Researcher: The target is a helix-turn-helix protein from Bacteroidales.

Target sequence: MEELRIKEILKQQGKTMQDLADMIGINRVNLSNSLNGNPTLERLKQVADSLNVSVKDLFRETKKEGIEIFGLIKINEDIWIVDNFPTLEQVFSQVKSLQEKESK

Starting minibinder: DELKYIIEIFGEMVKHIIELFKKSDKNKKFKRVIVILFVKFKGYVYLMKFRIERKDGNITGSASIKRYKEEDLQ

A model of the two together, with the target as the first chain:
Amino acid sequence: MEELRIKEILKQQGKTMQDLADMIGINRVNLSNSLNGNPTLERLKQVADSLNVSVKDLFRETKKEGIEIFGLIKINEDIWIVDNFPTLEQVFSQVKSLQEKESK
Amino acid sequence: DELKYIIEIFGEMVKHIIELFKKSDKNKKFKRVIVILFVKFKGYVYLMKFRIERKDGNITGSASIKRYKEEDLQ
Repeated sequence: MEELRIKEILKQQGKTMQDLADMIGINRVNLSNSLNGNPTLERLKQVADSLNVSVKDLFRETKKEGIEIFGLIKINEDIWIVDNFPTLEQVFSQVKSLQEKESK
Repeated sequence: DELKYIIEIFGEMVKHIIELFKKSDKNKKFKRVIVILFVKFKGYVYLMKFRIERKDGNITGSASIKRYKEEDLQ
């Protein structure tokens, strides 16, 4: 799951993640890892500039589907911030996985 | 539609978490779960809340879905 819509933008422009890495001047694996983790504002600006969009455009907007979601799910000491539908599904899947383990 | 699906996910999550609390009573694996979701759709905000905790061997909690007009939340 990804908070960022960079892969969608790349597909719309007919580009690959490798193409983006080349435009920025870094290794593809390094780029992918930073984007899947906690990317810096500088990294996000580099990506936005390379794709000719704003930094804001890199983030998924729940309004795209006519619905906005924001919330919090806390399970014991673990906290999940939910600001998109895929994240909600991911947390739900984790809850279901725990139940399956317990029933074994 | 999307709102109905999100409500169904919330309901199924509540159901599964309740079962986990009942089932895990012996090993005390789950002590507290809190779910708070704000969902904006077509001029309304839906607040979906679920809370469940184990306290002194007892399981307590609550769940609700409430709807507000966006204009009333100023």

Modeller: All structures and binding outcomes here are computed predictions, and none has been measured.

Researcher: What does I34L+V39N, in the binder's first strand, do?

Modeller: Predicted affinity decreases sharply, and the mutant has no reliable docked position. In the starting design, I34 makes a backbone hydrogen bond with target K74, while V39 rests against target I67 and I69. A polar asparagine probably suits those greasy neighbours poorly, but this mutant cannot separate the substitutions. The starting design remains the running best.

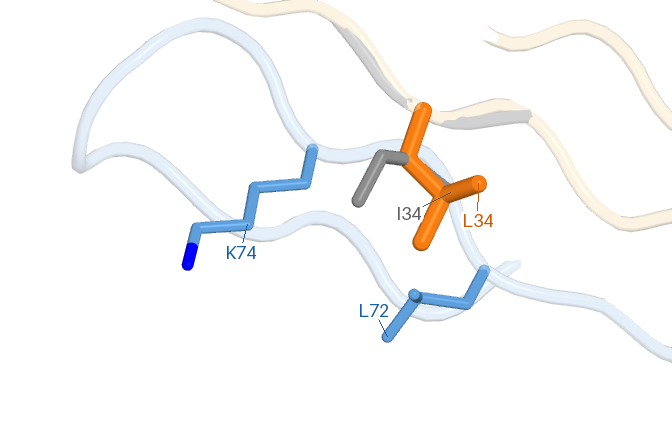
I34L laid onto the earlier pose, with the old side chain gray, the new one orange and target L72 and K74 blue. Dashes in these pictures mark polar contacts in a single prediction; a bond that most other predictions lack is treated as absent in the text.

Researcher: And I34L alone?

Modeller: Predicted affinity is essentially unchanged, so it is not kept. Leucine preserves the bond to target K74, which uses only backbone atoms. That points to V39N as the likely cause of the previous loss.

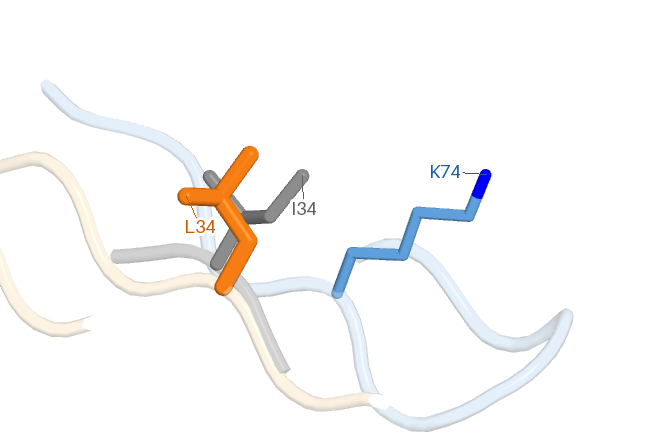
I34L beside target K74.

Researcher: What about F30Y, in the loop before that strand?

Modeller: The modelled interface improves, making this the running best. Phenylalanine lies against target I75 and L98, whereas tyrosine touches I75 and E102. Its hydroxyl may suit the boundary between hydrophobic and charged surface, though no hydrogen bond from it appears. Binder M13 also gains contact with target V95, and binder L20 and S24 with target E102, while binder H16 loses its hydrogen bond to target Q99.

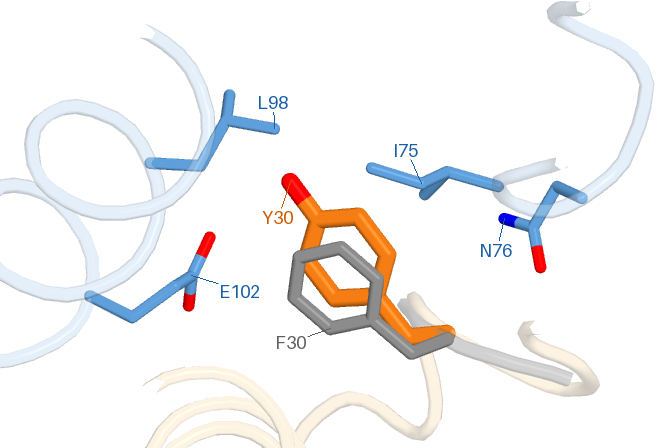
F30Y with target I75, N76, L98 and E102.

Researcher: How does K31Y+I34F, in the loop and strand, fare?

Modeller: The modelled interface holds level, and neither is kept. Y31 retains lysine's backbone bond to target N76, leans on that residue and adds a hydrogen bond to target E77. F34 keeps the backbone pairing with target K74. Extra contacts need not bring a predicted gain.

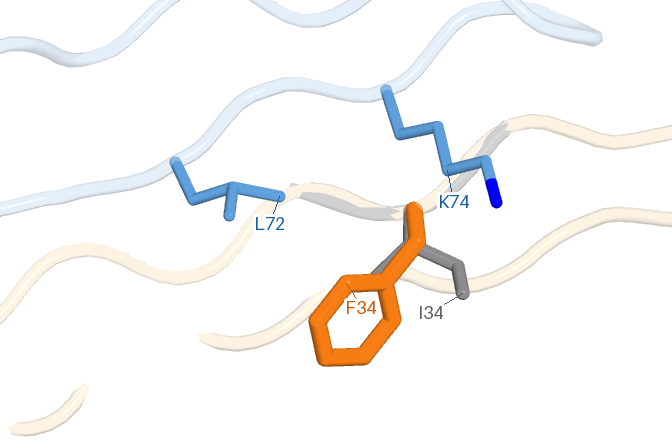
I34F near target L72 and K74, with the old binder laid onto the new pose.

Researcher: What happens with K23A+F38R, in the first helix and the strand?

Modeller: This pair is predicted to improve binding and becomes the running best. Alanine gives up lysine's hydrogen bond to target S103 but still sits against target E102 and S103. R38 keeps phenylalanine's backbone pairing with target F70, and binder H16 regains its bond to target Q99. Alanine favors helices and arginine tolerates solvent well, so either substitution could be responsible.

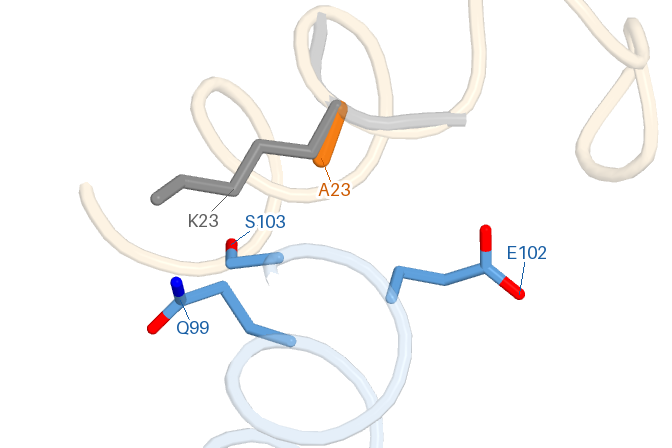
K23A with target Q99, E102 and S103.

Researcher: What about Y5R, early in the helix?

Modeller: It is expected to make little difference. Arginine replaces tyrosine's hydrogen bond to target E89 with a salt bridge and lies against target F85. Meanwhile binder K29 loses its salt bridge to target E102, possibly offsetting any benefit. Tyrosine stays.

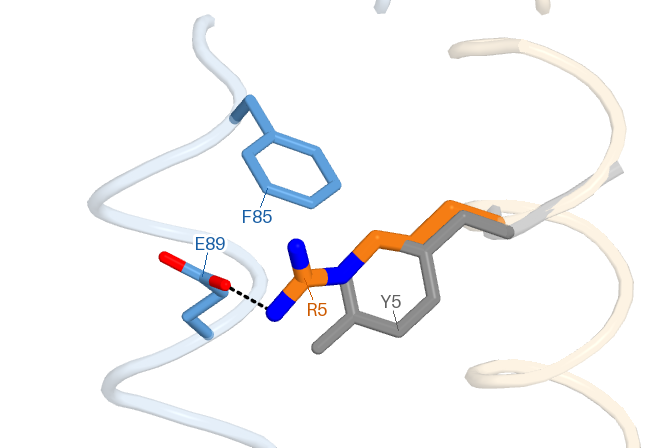
Y5R with target F85 and E89.

Researcher: And F41Y, at the strand's end?

Modeller: Predicted affinity stays about the same. Phenylalanine touches target G66 and I67, and tyrosine only I67. Binder K40 gains a salt bridge to target E68 without evident advantage, so F41 remains.

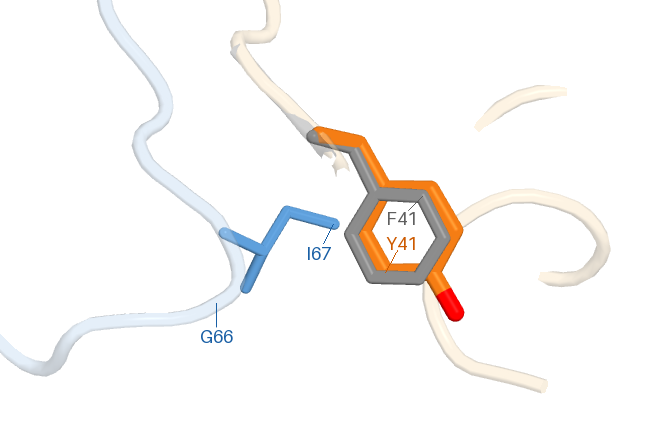
F41Y with target G66 and I67.

Researcher: What does E12L+F41L, in the helix and strand, do?

Modeller: The modelled interface neither improves nor deteriorates, and the pair is dropped. L12 meets target F92 just as glutamate does, so a greasier side chain offers no apparent benefit there. L41 lets go of target G66 but holds I67, suggesting that an aromatic ring is optional.

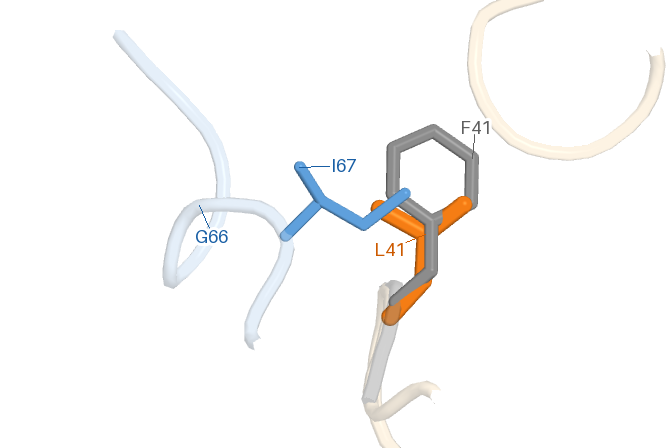
F41L with target G66 and I67.

Researcher: How about K29R+Y30V in the loop?

Modeller: This mutant is predicted to impair binding and is discarded. R29 reproduces lysine's backbone bond to target N76 and salt bridge to target E102. V30 only grazes target I75 and N76, where tyrosine rests firmly on I75 and E102. Valine's short reach is the likelier cause, though it is not isolated.

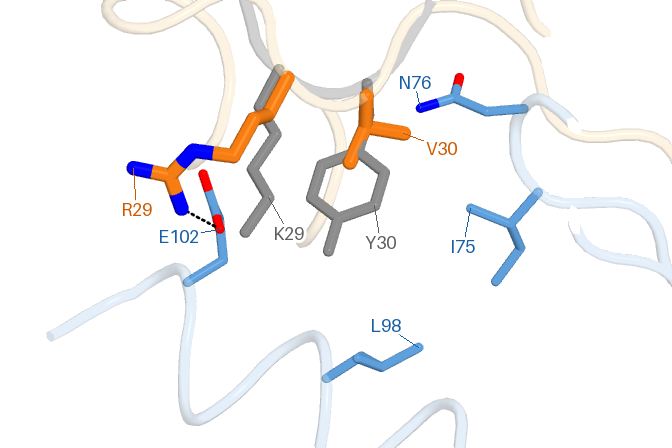
K29R+Y30V with target I75, N76, L98 and E102.

Researcher: And I36L, midway along the strand?

Modeller: Predicted affinity holds steady, so isoleucine stays. Both residues pair with target L72 through the backbone, which probably explains the tolerance.

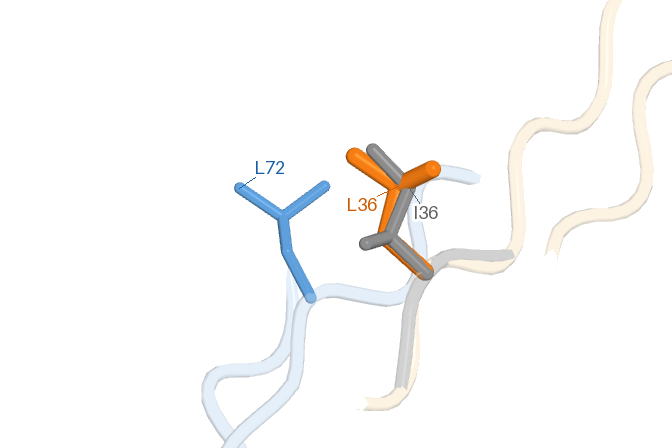
I36L beside target L72.

Researcher: What about K42R, in the loop after the strand?

Modeller: It is expected to neither help nor hurt, and is not adopted. Lysine merely brushes target G66, and arginine finds no lasting partner. The charge is conserved and there is little contact to lose.

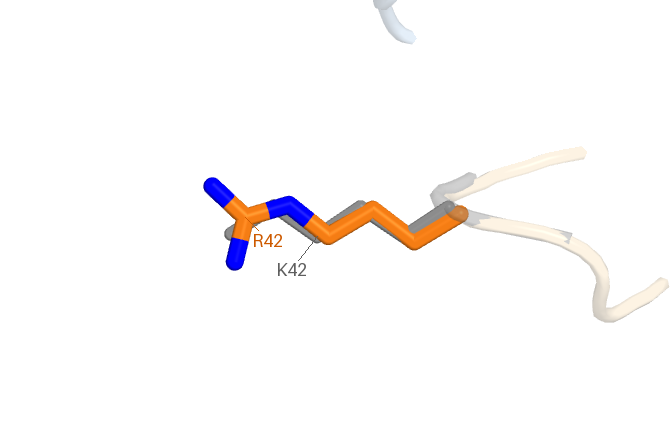
K42R, with no target residue close enough to be drawn.

Researcher: What comes of A23E+Y30L, in the helix and loop?

Modeller: The modelled interface deteriorates severely, so the running best stands. E23 loses alanine's contacts with target E102 and S103 and hardly reaches Q99, perhaps because E102 repels it. L30, like valine, only skims target I75 and N76. Binder H16, E19 and L20 also lose contacts with the target helix. Both substitutions are plausible culprits.

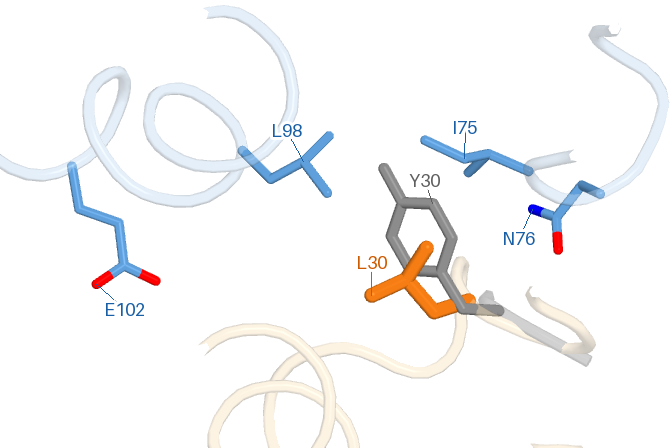
Y30L with target I75, N76, L98 and E102.

Researcher: And E2K+F41M, at the helix's start and the strand's end?

Modeller: Predicted affinity hardly moves, and neither is kept. Position 2 touches target I67 with either charge, presumably through the side chain's hydrocarbon portion. Methionine, like the other replacements for F41, holds target I67 and loses G66.

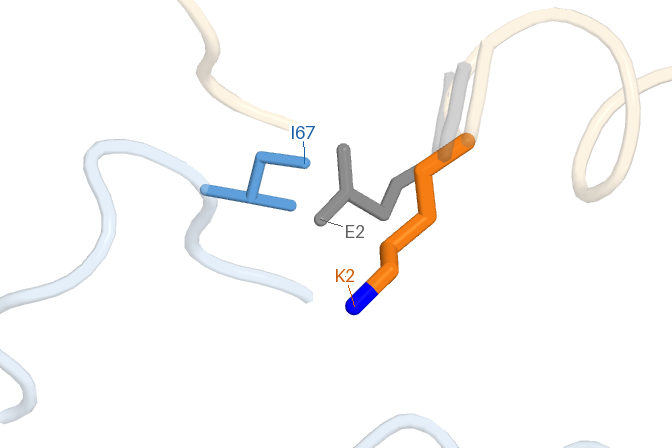
E2K beside target I67.

Researcher: What does E12V do in the helix?

Modeller: The modelled interface is much the same, so it is set aside. Valine contacts target F92 as glutamate does, again suggesting that position 12 gains little from being hydrophobic.

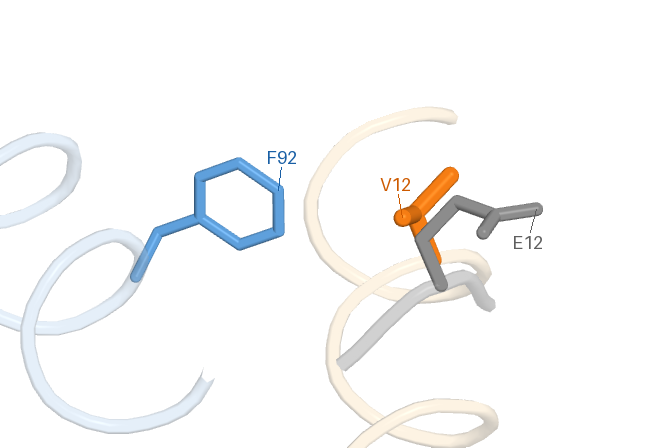
E12V beside target F92.

Researcher: How does E12K+V33A, in the helix and strand, fare?

Modeller: Predicted affinity increases, and this becomes the running best. K12 still lies against target F92, and A33 against target I75. Binder I17 and L20 now reach I75 too, so the smaller alanine may let the helix settle closer. Lysine might also suit this acidic region of the target, although it forms no salt bridge. Neither substitution can take sole credit.

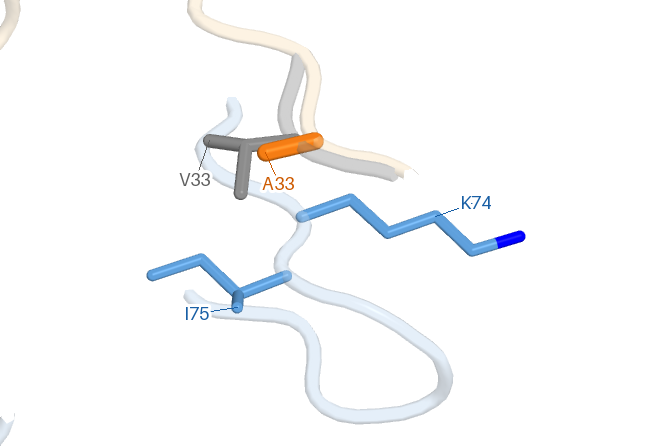
V33A with target K74 and I75.

Researcher: What about M13I+F41Y, in the same helix and strand?

Modeller: No clear change in binding is predicted, and the pair is dropped. Methionine spans target I73, F92 and V95, while the shorter isoleucine keeps only F92. Y41 touches target I67 as phenylalanine does. The contacts do not explain why the thinner packing costs so little.

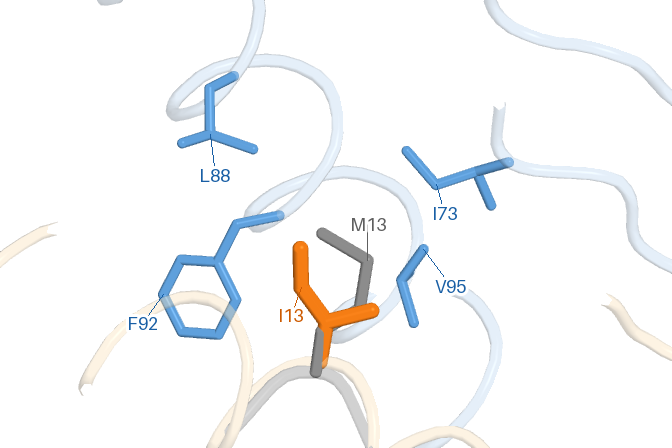
M13I with target I73, L88, F92 and V95.

Researcher: And D1S+E2M, at the binder's N terminus?

Modeller: The modelled interface is comparable, so neither is carried forward. D1 has no stable partner, and serine only brushes target E3. M2 adds target F85 to glutamate's contact with I67, but packing at a helix tip, which often frays, may be worth little.

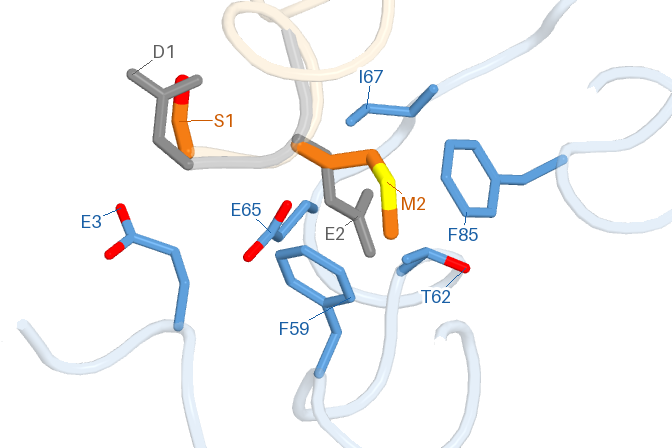
D1S+E2M near target E3, I67 and F85, with the old binder laid onto the new pose.

Researcher: What does Y5R+E19K, both in the helix, do?

Modeller: Predicted affinity is about level, leaving the running best in place. R5 keeps tyrosine's contact with target F85 but loses the hydrogen bond to E89, this time without forming a salt bridge. K19 rests on target Q99 as glutamate does, and that neutral partner seems to accept either charge.

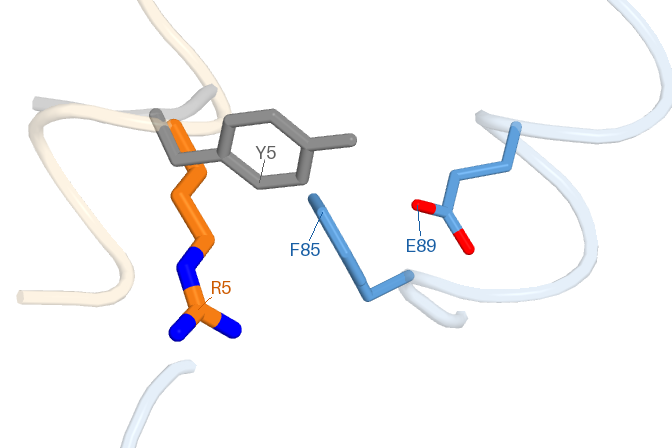
Y5R with target F85 and E89.

Researcher: How about I6T+A23G, toward opposite ends of the helix?

Modeller: This pair is expected to hurt and is not kept. I6 nestles among target I67, I69, F85 and L88, which the smaller, polar threonine scarcely reaches. Glycine gives up alanine's packing on target E102 and S103 and may loosen the helix. Binder N27 also loses its hydrogen bond to target E102. Either substitution could contribute.

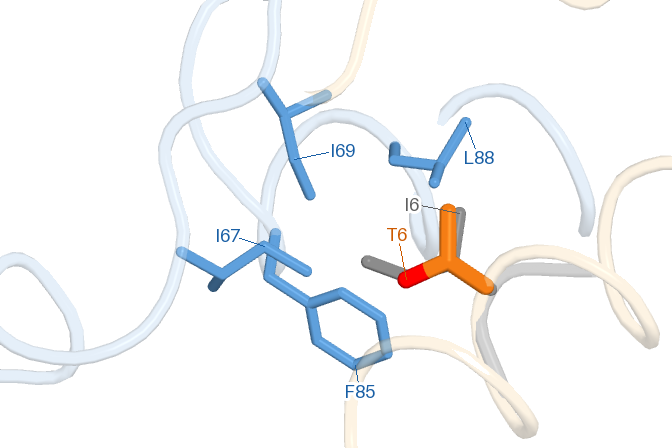
I6T with target I67, I69, F85 and L88.

Researcher: Which design is best overall?

Modeller: The one carrying E12K+K23A+F30Y+V33A+F38R. Its predicted binding is far better than the starting design's, and its interface is modelled with confidence.

Final sequence: DELKYIIEIFGKMVKHIIELFKASDKNKKYKRAIVILRVKFKGYVYLMKFRIERKDGNITGSASIKRYKEEDLQ

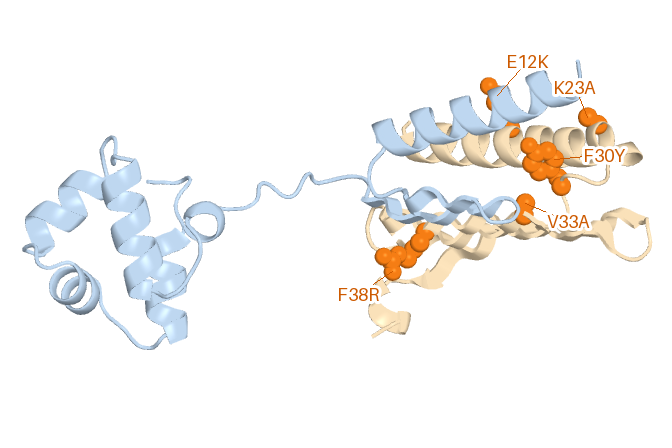
The final complex, with the target pale blue, the binder pale orange and the side chains that differ from the start as orange spheres.

Researcher: What does this target want from a binder?

Modeller: The predictions favor a strand paired with the target's strand, alongside a helix covering its hydrophobic face. Binder positions 32, 34, 36, 38 and 40 make backbone bonds along target N76 to E68, and those substituted accept other side chains. Binder I6, I9, M13, I17 and L20 supply hydrophobic packing against target residues including F85, L88, F92, V95 and I75, while binder H16 bonds to target Q99.

They also favor an aromatic residue at binder position 30, preferably tyrosine, against target I75 and E102, and a hydrophobic one at 39 against target I67. Alanine at 23 and 33, lysine at 12 and arginine at 38 belong to favored pairs, with individual contributions unresolved. Positions 2, 5, 12 and 41 tolerate varied side chains.

The predictions argue against polar residues at 6 or 39, valine or leucine at 30, and glutamate or glycine at 23, although each of those warnings comes from a double mutant.